The starting design was an antibody Fv modelled against an AsnC family transcriptional regulator from Tropicimonas, possibly a single domain of that protein.

Target: MSQCVFVQIRCAPGTTYEVADAIALREIHSELYSTSGEFDLMLKLYIPEGEDVGHFINENVASVENIQRTLTTMTFRAF

Starting Fv: VH: EVQLQESGAELMKPGASVKISCKATGYTFTGYFMEWIKQRPGHSLEWIGEILPLTGDIYYNEKVKGKVTFTADASSNTAYMQLSSLTSEDSAVYYCARMDKENVYWGQGTTLTVSS VL: DIELTQSPATLSVTPGDSVSLSCRASQSVRKFLHWYQQKSHESPRLLIKYADILDSGIPSRFSGSGSGTDFTLSINSVETEDFGVYFCQQDLGLQYTFGGGTKLDIK

Predicted structure:
Amino acid sequence: MSQCVFVQIRCAPGTTYEVADAIALREIHSELYSTSGEFDLMLKLYIPEGEDVGHFINENVASVENIQRTLTTMTFRAF
Amino acid sequence: EVQLQESGAELMKPGASVKISCKATGYTFTGYFMEWIKQRPGHSLEWIGEILPLTGDIYYNEKVKGKVTFTADASSNTAYMQLSSLTSEDSAVYYCARMDKENVYWGQGTTLTVSS
Amino acid sequence: DIELTQSPATLSVTPGDSVSLSCRASQSVRKFLHWYQQKSHESPRLLIKYADILDSGIPSRFSGSGSGTDFTLSINSVETEDFGVYFCQQDLGLQYTFGGGTKLDIK
């Protein structure tokens, strides 16, 4: 069973759509929303069973050029 | 207009604790990290850490773990930094700041003097 | 920890001179490097954000360049109001660090 995590993403100025497009090209099971405040994007991410969460995020999200900062919230249970 | 108003200068004895406040106006307080920065006289700026008031997420500089505690009160739009077990090394100006991708706002600084 | 090393520590110039201040990071900060000016008894003021973007209200004689580990703040034709201390700062990831500063003095 995949694990769901939320990743808040802060982008370099003027690059939010570029980052969103880059994440979409990763072809990973996810949902992506623009947000206000400290972060620009909220990514709901479904990590495949057996994957290391930190590695998965580093490989698929944090590696995107214009991402300045990420903040990951682990989840335990869906209601 | 964004403003960060810090509490007044403090004169403290070694071993005491002090709590510095930073009242924010002009923006959604809970939605942005509040940064805390130390500057000893004649020295560079030293990042102490940050708090996100909405979630209570806190990140401390490794060098100050055990020395500082951050809190925030959303009802008063005020962030706090508590310094414990004061020594002369803690004598400095302490700034609160909001640093986002578009804008940077600084408090006026709180001077802390620790003397025996 | 990403360390930022600024050089020179002090730079003495005559108004009208052009200068360059260096900031070197111990590892890549990409373009997430910012420059501040601090005058005596004042809070720092943002000059350059994201290596090369001039902040609003900052005179065009200031410019920034670089990416990765090597960054430069340039001041074309220094004015008397430019004397003070200049700090670089990085915010890639979870921790901020500041450089040691460069003091710009009148000669």

Numbering runs sequentially along each chain, and residues without a VH or VL label belong to the target. All structures and binding effects described here were computed, not measured.

The Fv sat across several target strands and their adjoining loops. VH Gly31, Tyr32 and Phe33 met the loop around Glu38, and VH Tyr59 rested on Leu71. Salt bridges joined VH Glu50 to Arg69 and VH Lys101 to Asp40. VL Phe32 lay against Ala12, Ile67 and Gln68, while VL Tyr50, Asp91 and Gly93 hydrogen-bonded to Gln68. This design was the first baseline, meaning the best so far, to which each new mutation was applied.

## Design 1: VL D91T

VL D91T lowered predicted affinity. In CDR-L3, VL Asp91 had made two hydrogen bonds to Gln68, one through its own backbone. Threonine is shorter, branched and uncharged, but the variant had no reliable pose, so the contacts could not explain the loss.

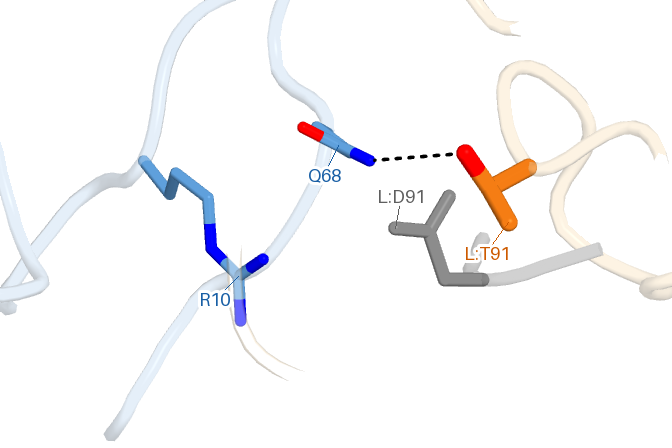
VL D91T beside Arg10 and Gln68, with the old side chain gray, the new one orange and target residues blue. These views use one predicted model apiece and draw its polar contacts as dashes; a bond that most other predictions lack is treated as absent in the text.

## Design 2: VH G31H

VH G31H was computed to be roughly neutral for binding. This CDR-H1 position kept its backbone-to-backbone hydrogen bond with Glu38, a bond that needs no particular side chain. Elsewhere VL Leu94 came against Arg69, but the baseline stood.

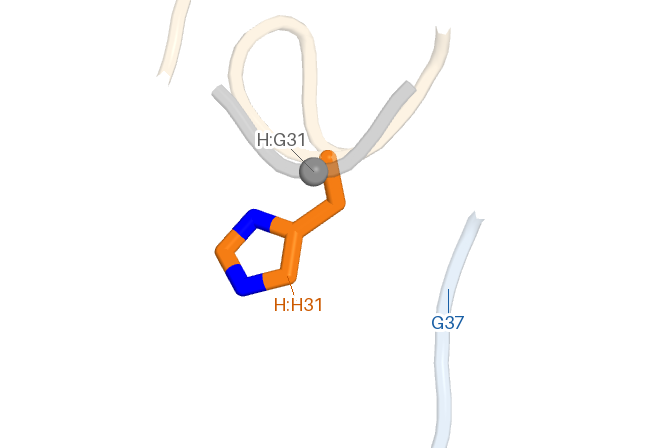
VH G31H near target Gly37.

## Design 3: VL D91K

VL D91K disfavored binding in the prediction. A long, positive side chain replaced the aspartate that had bonded to Gln68, and no convincing pose emerged. Lysine may have been too long for the site, or repelled by nearby Arg10.

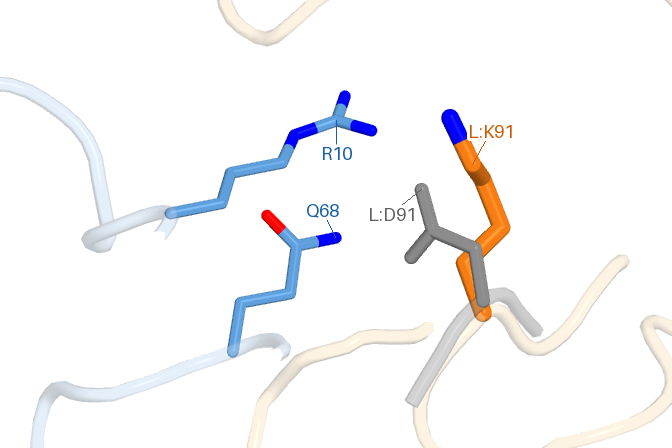
VL D91K near Arg10 and Gln68, with the variant overlaid on the earlier design's pose.

## Design 4: VH F33P and VL G93K

As a result of VH F33P and VL G93K, predicted affinity decreased. VH Phe33 had packed against Glu38 and Phe39, and VL Gly93 had paired its backbone with that of Gln68. Proline removes the aromatic ring and lysine adds bulk, but with two mutations and an uncertain pose, neither could be singled out.

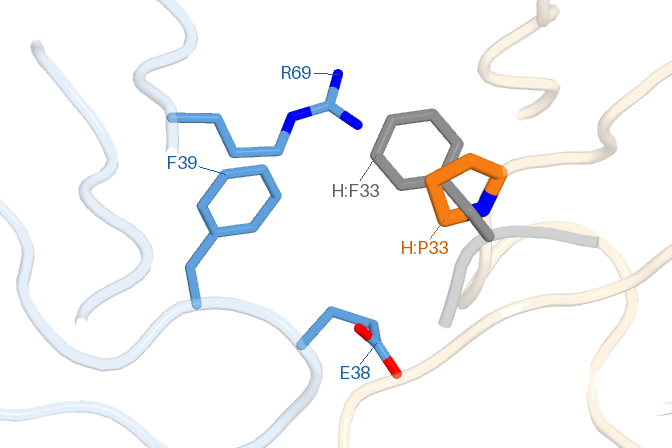
VH F33P with target Glu38, Phe39 and Arg69.

## Design 5: VL G93Y

Versus the baseline, the VL G93Y variant was predicted to be the weaker binder. It could not be placed with confidence. The backbone bond from VL Gly93 to Gln68 required a close approach, which a large ring may have obstructed.

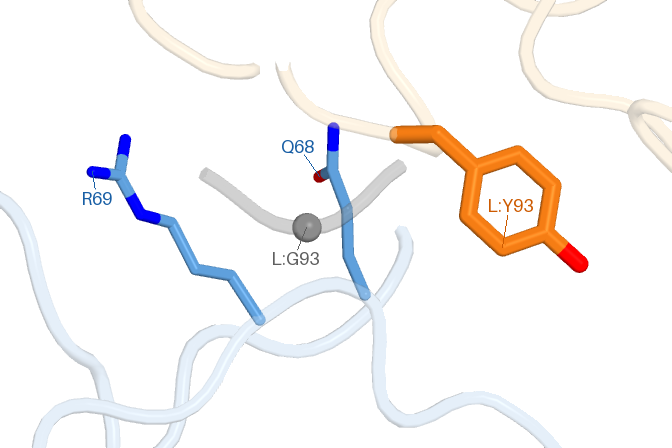
VL G93Y beside target Gln68 and Arg69.

## Design 6: VH D100Q and VL G93F

With VH D100Q and VL G93F in place, the baseline remained the better predicted binder. VH Asp100, in CDR-H3, had only grazed Arg10, whereas VL Gly93 had bonded to Gln68. The pose was again unreliable. Another ring at VL 93 was a plausible cause, though losing a negative charge near Arg10 could also have mattered.

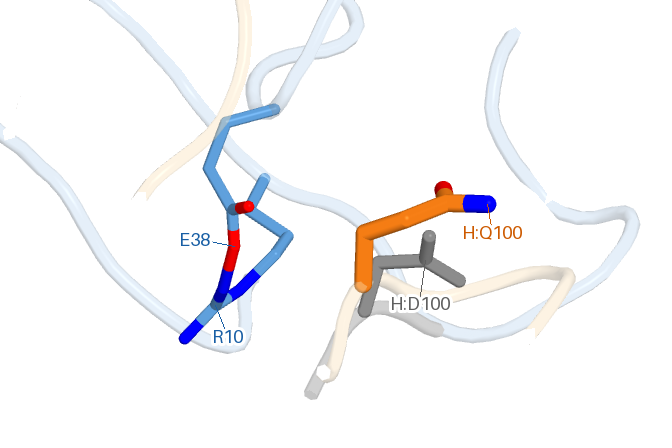
VH D100Q near target Arg10 and Glu38.

## Design 7: VL F32Y

VL F32Y reduced modelled affinity. The phenylalanine in CDR-L1 had nestled against Ala12, Ile67 and Gln68. Tyrosine adds only a hydroxyl, yet no dependable pose remained, suggesting that this patch lacked either room or a bonding partner for it.

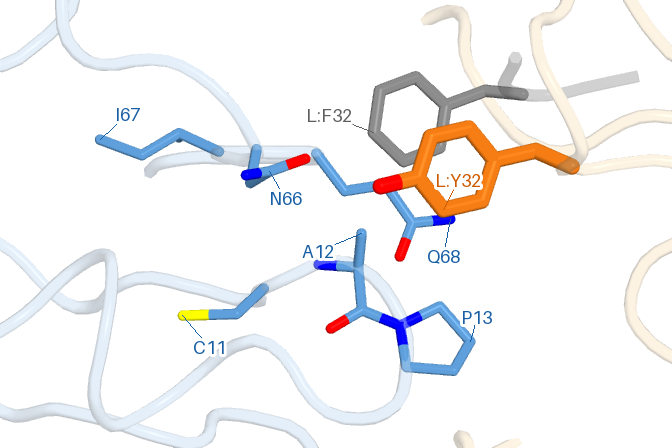
VL F32Y among target Cys11, Ala12, Pro13, Asn66, Ile67 and Gln68.

## Design 8: VL F32P

VL F32P was predicted to be unfavorable for binding. The pose was uncertain here too. Proline probably could not cover Ala12, Ile67 and Gln68 as the flat phenyl ring had, and it may also have distorted the loop.

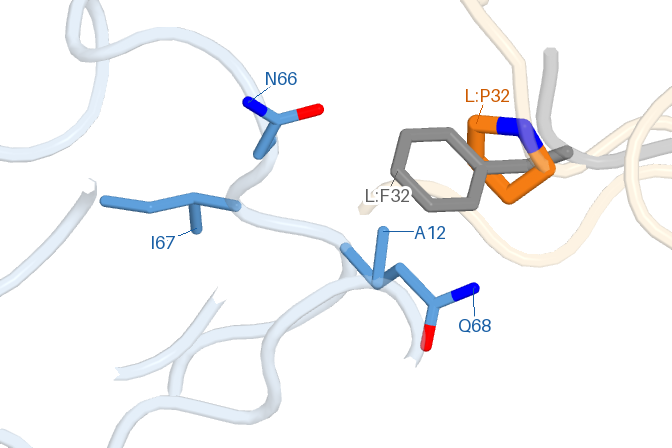
VL F32P with target Ala12, Asn66, Ile67 and Gln68.

## Design 9: VH Y32F and VL F32Y

Together, VH Y32F and VL F32Y disfavored binding in the model. VH Tyr32 had lain against Gly37 and Glu38, and the variant gave no trustworthy contacts for comparison. Since VL F32Y had already fared poorly alone, little could be learned about removing the VH hydroxyl.

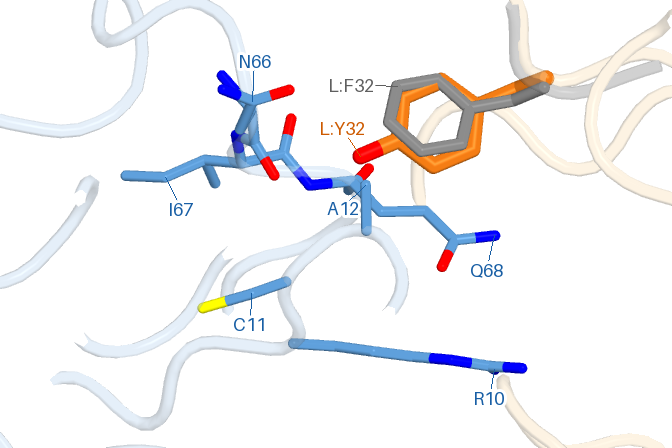
VL F32Y near Arg10, Cys11, Ala12, Asn66, Ile67 and Gln68, with the variant overlaid on the earlier design's pose.

## Design 10: VH Y59F

Following VH Y59F, predicted affinity increased. Both rings at this CDR-H2 position packed against Leu71, so the contacts alone did not explain the gain. A leucine side chain offers a hydroxyl no hydrogen bond, and the less polar ring may have suited it better. This became the baseline.

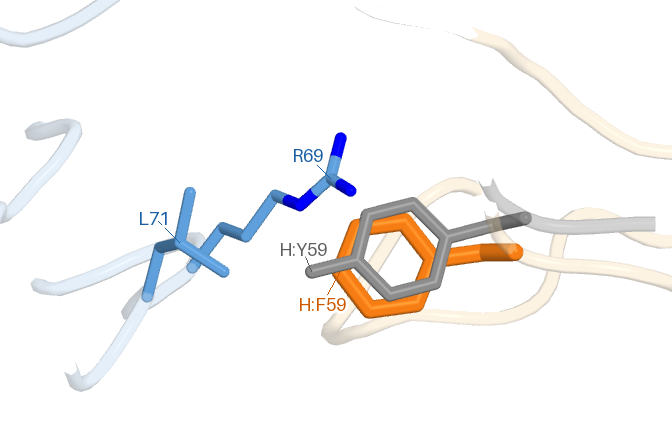
VH Y59F beside target Arg69 and Leu71.

## Design 11: VH G31D and VL L94N

Against the new baseline, the variant with VH G31D and VL L94N was predicted to be the stronger binder. VH Gly31 had by then only brushed Glu38, and aspartate restored the backbone hydrogen bond. VL Leu94 had leaned on Arg69, whereas asparagine hydrogen-bonded to it, as suits an amide facing a charged group. Either mutation could have supplied the gain, and both were carried forward.

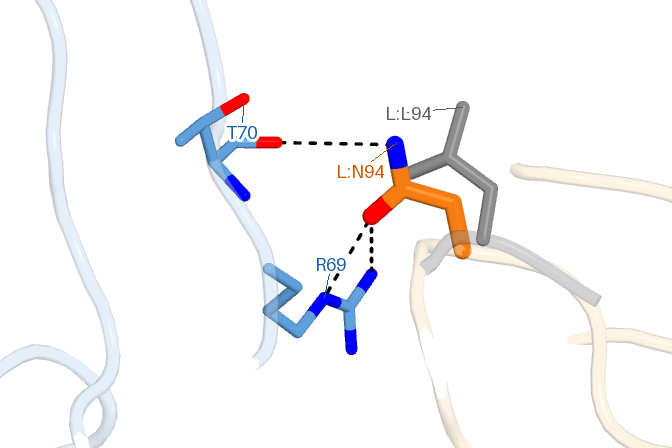
VL L94N with target Arg69 and Thr70.

## Design 12: VH K101R

With VH K101R, the baseline was about matched in predicted binding. Like lysine, arginine at this CDR-H3 position packed on Pro13 and formed a salt bridge with Asp40. Either long, positive side chain apparently served, and lysine was retained.

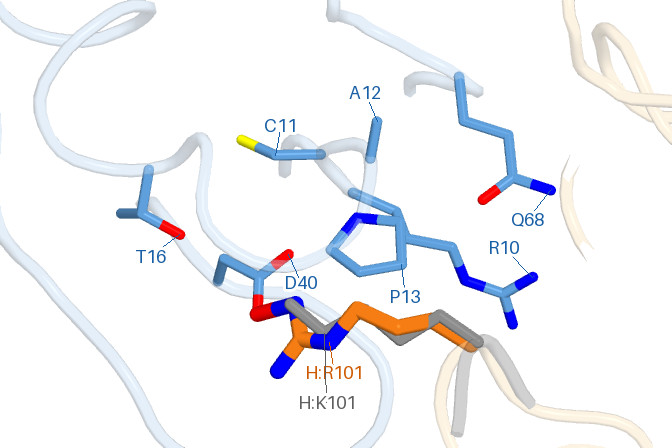
VH K101R among target Arg10, Cys11, Ala12, Pro13, Thr16, Asp40 and Gln68.

## Design 13: VL L92N and VL G93D

VL L92N and VL G93D left predicted affinity essentially unchanged. VL Asn92 largely gave up the packing that leucine had made on Gln68, and VL Phe32 lost touch with Ile67. VL Asp93, however, kept the backbone bond to Gln68, so glycine was not strictly required there. Neither mutation was adopted.

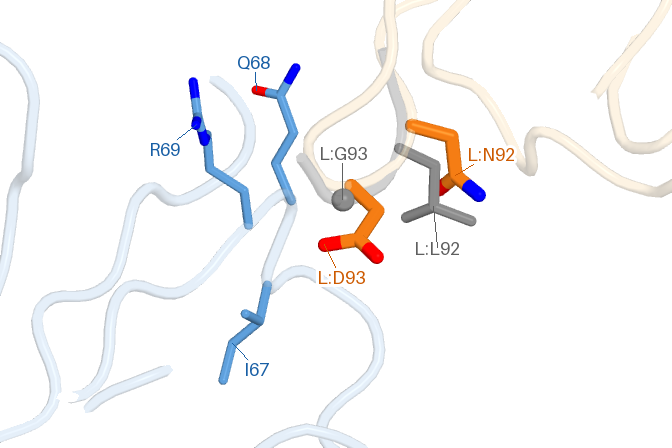
VL G93D and VL L92N beside target Ile67, Gln68 and Arg69.

## Design 14: VL D91T

On this baseline, VL D91T was computed to be favorable for binding. Threonine kept the backbone hydrogen bond to Gln68 but lost the second bond. Elsewhere, VH Lys101 gained packing on Arg10, VH Glu102 met Pro13, and VL Arg30 bonded to the backbone of Ala62. The mutation was kept.

The same change had lowered predicted affinity in Design 1. Its value evidently depended on the mutations acquired since, which may have steadied the interface enough to let neighboring loops settle closer.

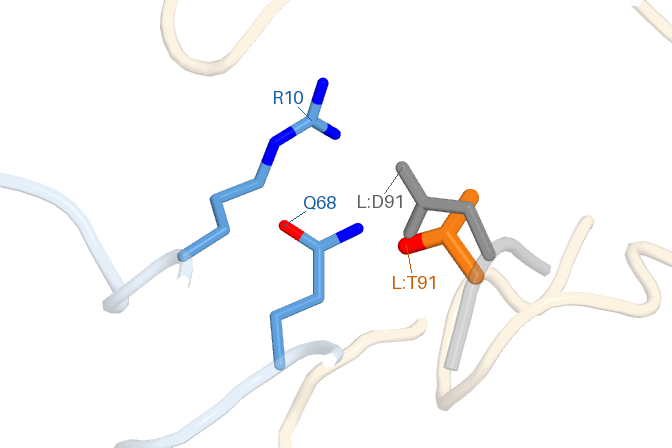
VL D91T with target Arg10 and Gln68.

## Design 15: VH Y32G and VL L92Y

VH Y32G and VL L92Y together favored binding in the prediction. Glycine surrendered most of the packing of VH Tyr32 on Glu38, while VH Arg98 gained a salt bridge to that glutamate, perhaps using the vacated space. VL Tyr92 packed on Gln68, as leucine had.

VH Lys101 gained a hydrogen bond to the Cys11 backbone and traded packing on Asp40 for packing on Pro13, which VH Glu102 left. The two mutations could not be credited separately, and both entered the baseline.

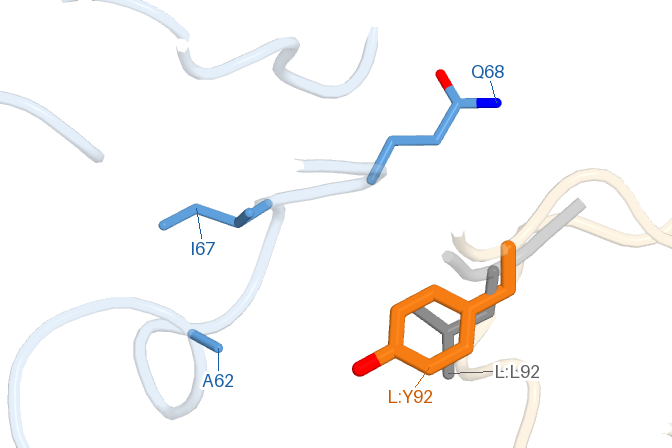
VL L92Y near target Ala62, Ile67 and Gln68.

## Design 16: VL N94L

As a result of VL N94L, predicted affinity fell sharply. VL Asn94 had been hydrogen-bonding to Arg69 and the backbone of Thr70. Leucine could make neither bond and hardly reached either residue, and new packing of VL Tyr96 on Arg69 did not compensate. This reversal isolated one mutation from Design 11 and supported the value of the amide, at least in this later setting.

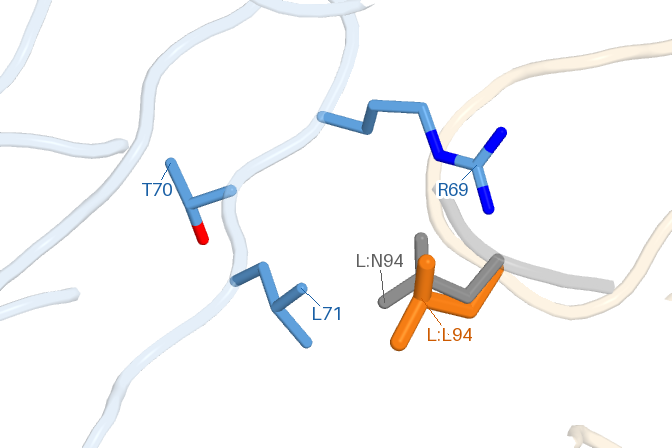
VL N94L beside target Arg69, Thr70 and Leu71.

## Design 17: VL F32T

Versus the baseline, the VL F32T variant was predicted to be a far weaker binder. Threonine touched Pro13 instead of Ala12, Ile67 and Gln68, and the pose shifted. VH Phe59 slid from Leu71 to Arg69, and VH Lys101 lost its contacts with Arg10 and Cys11. A new salt bridge from VL Arg30 to Glu18 and packing of VL Tyr92 on Ala12 did not make up the loss. The phenyl ring seemed to have helped position the whole Fv.

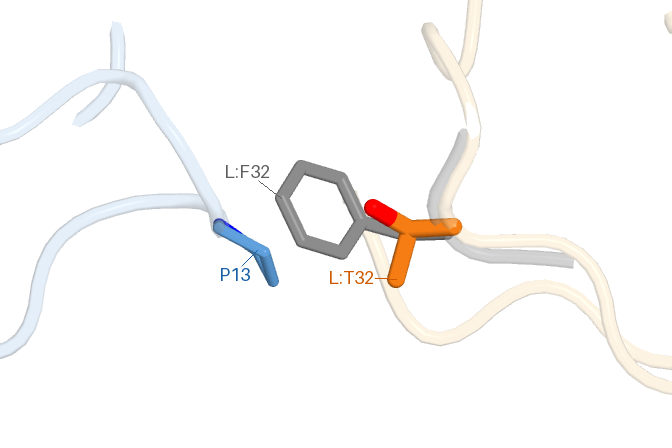
VL F32T near target Pro13, with the old binder overlaid on the new pose.

## The final design and the target's preferences

Design 15 was the best overall, with a confidently modelled interface and far better predicted binding than the start. It carried VH G31D, Y32G and Y59F, and VL D91T, L92Y and L94N.

Final Fv: VH: EVQLQESGAELMKPGASVKISCKATGYTFTDGFMEWIKQRPGHSLEWIGEILPLTGDIFYNEKVKGKVTFTADASSNTAYMQLSSLTSEDSAVYYCARMDKENVYWGQGTTLTVSS VL: DIELTQSPATLSVTPGDSVSLSCRASQSVRKFLHWYQQKSHESPRLLIKYADILDSGIPSRFSGSGSGTDFTLSINSVETEDFGVYFCQQTYGNQYTFGGGTKLDIK

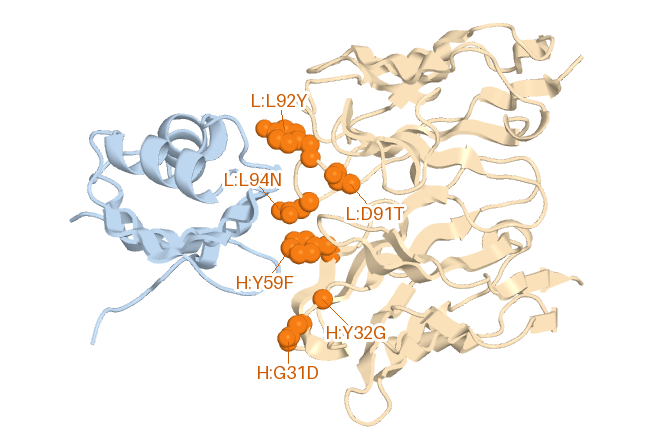
The whole final complex, with the target pale blue, the binder pale orange and side chains that differ from the start shown as orange spheres.

The predictions favored nonpolar rings at two sites: phenylalanine at VL 32 over Ala12, Ile67 and Gln68, and at VH 59 against Leu71. Along the Gln68 to Thr70 strand they favored hydrogen bonding, through the backbones of VL 91 and 93 and the amide of VL Asn94. Threonine at VL 91 helped only after other changes.

The best model also paired opposite charges: VH Glu50 with Arg69, VH Arg98 with Glu38, and VH Lys101 with Asp40, where arginine did about as well. VH Phe33 covered Glu38 and Phe39, and VL Arg30 bonded to the backbone between Ala62 and Ile67, although neither was varied alone.

The predictions argued against tyrosine, proline or threonine at VL 32, lysine at VL 91, bulky residues at VL 93, and a return to leucine at VL 94. Overall, they favored plain rings on this target's nonpolar patches and compact, hydrogen-bonding residues along its exposed strand.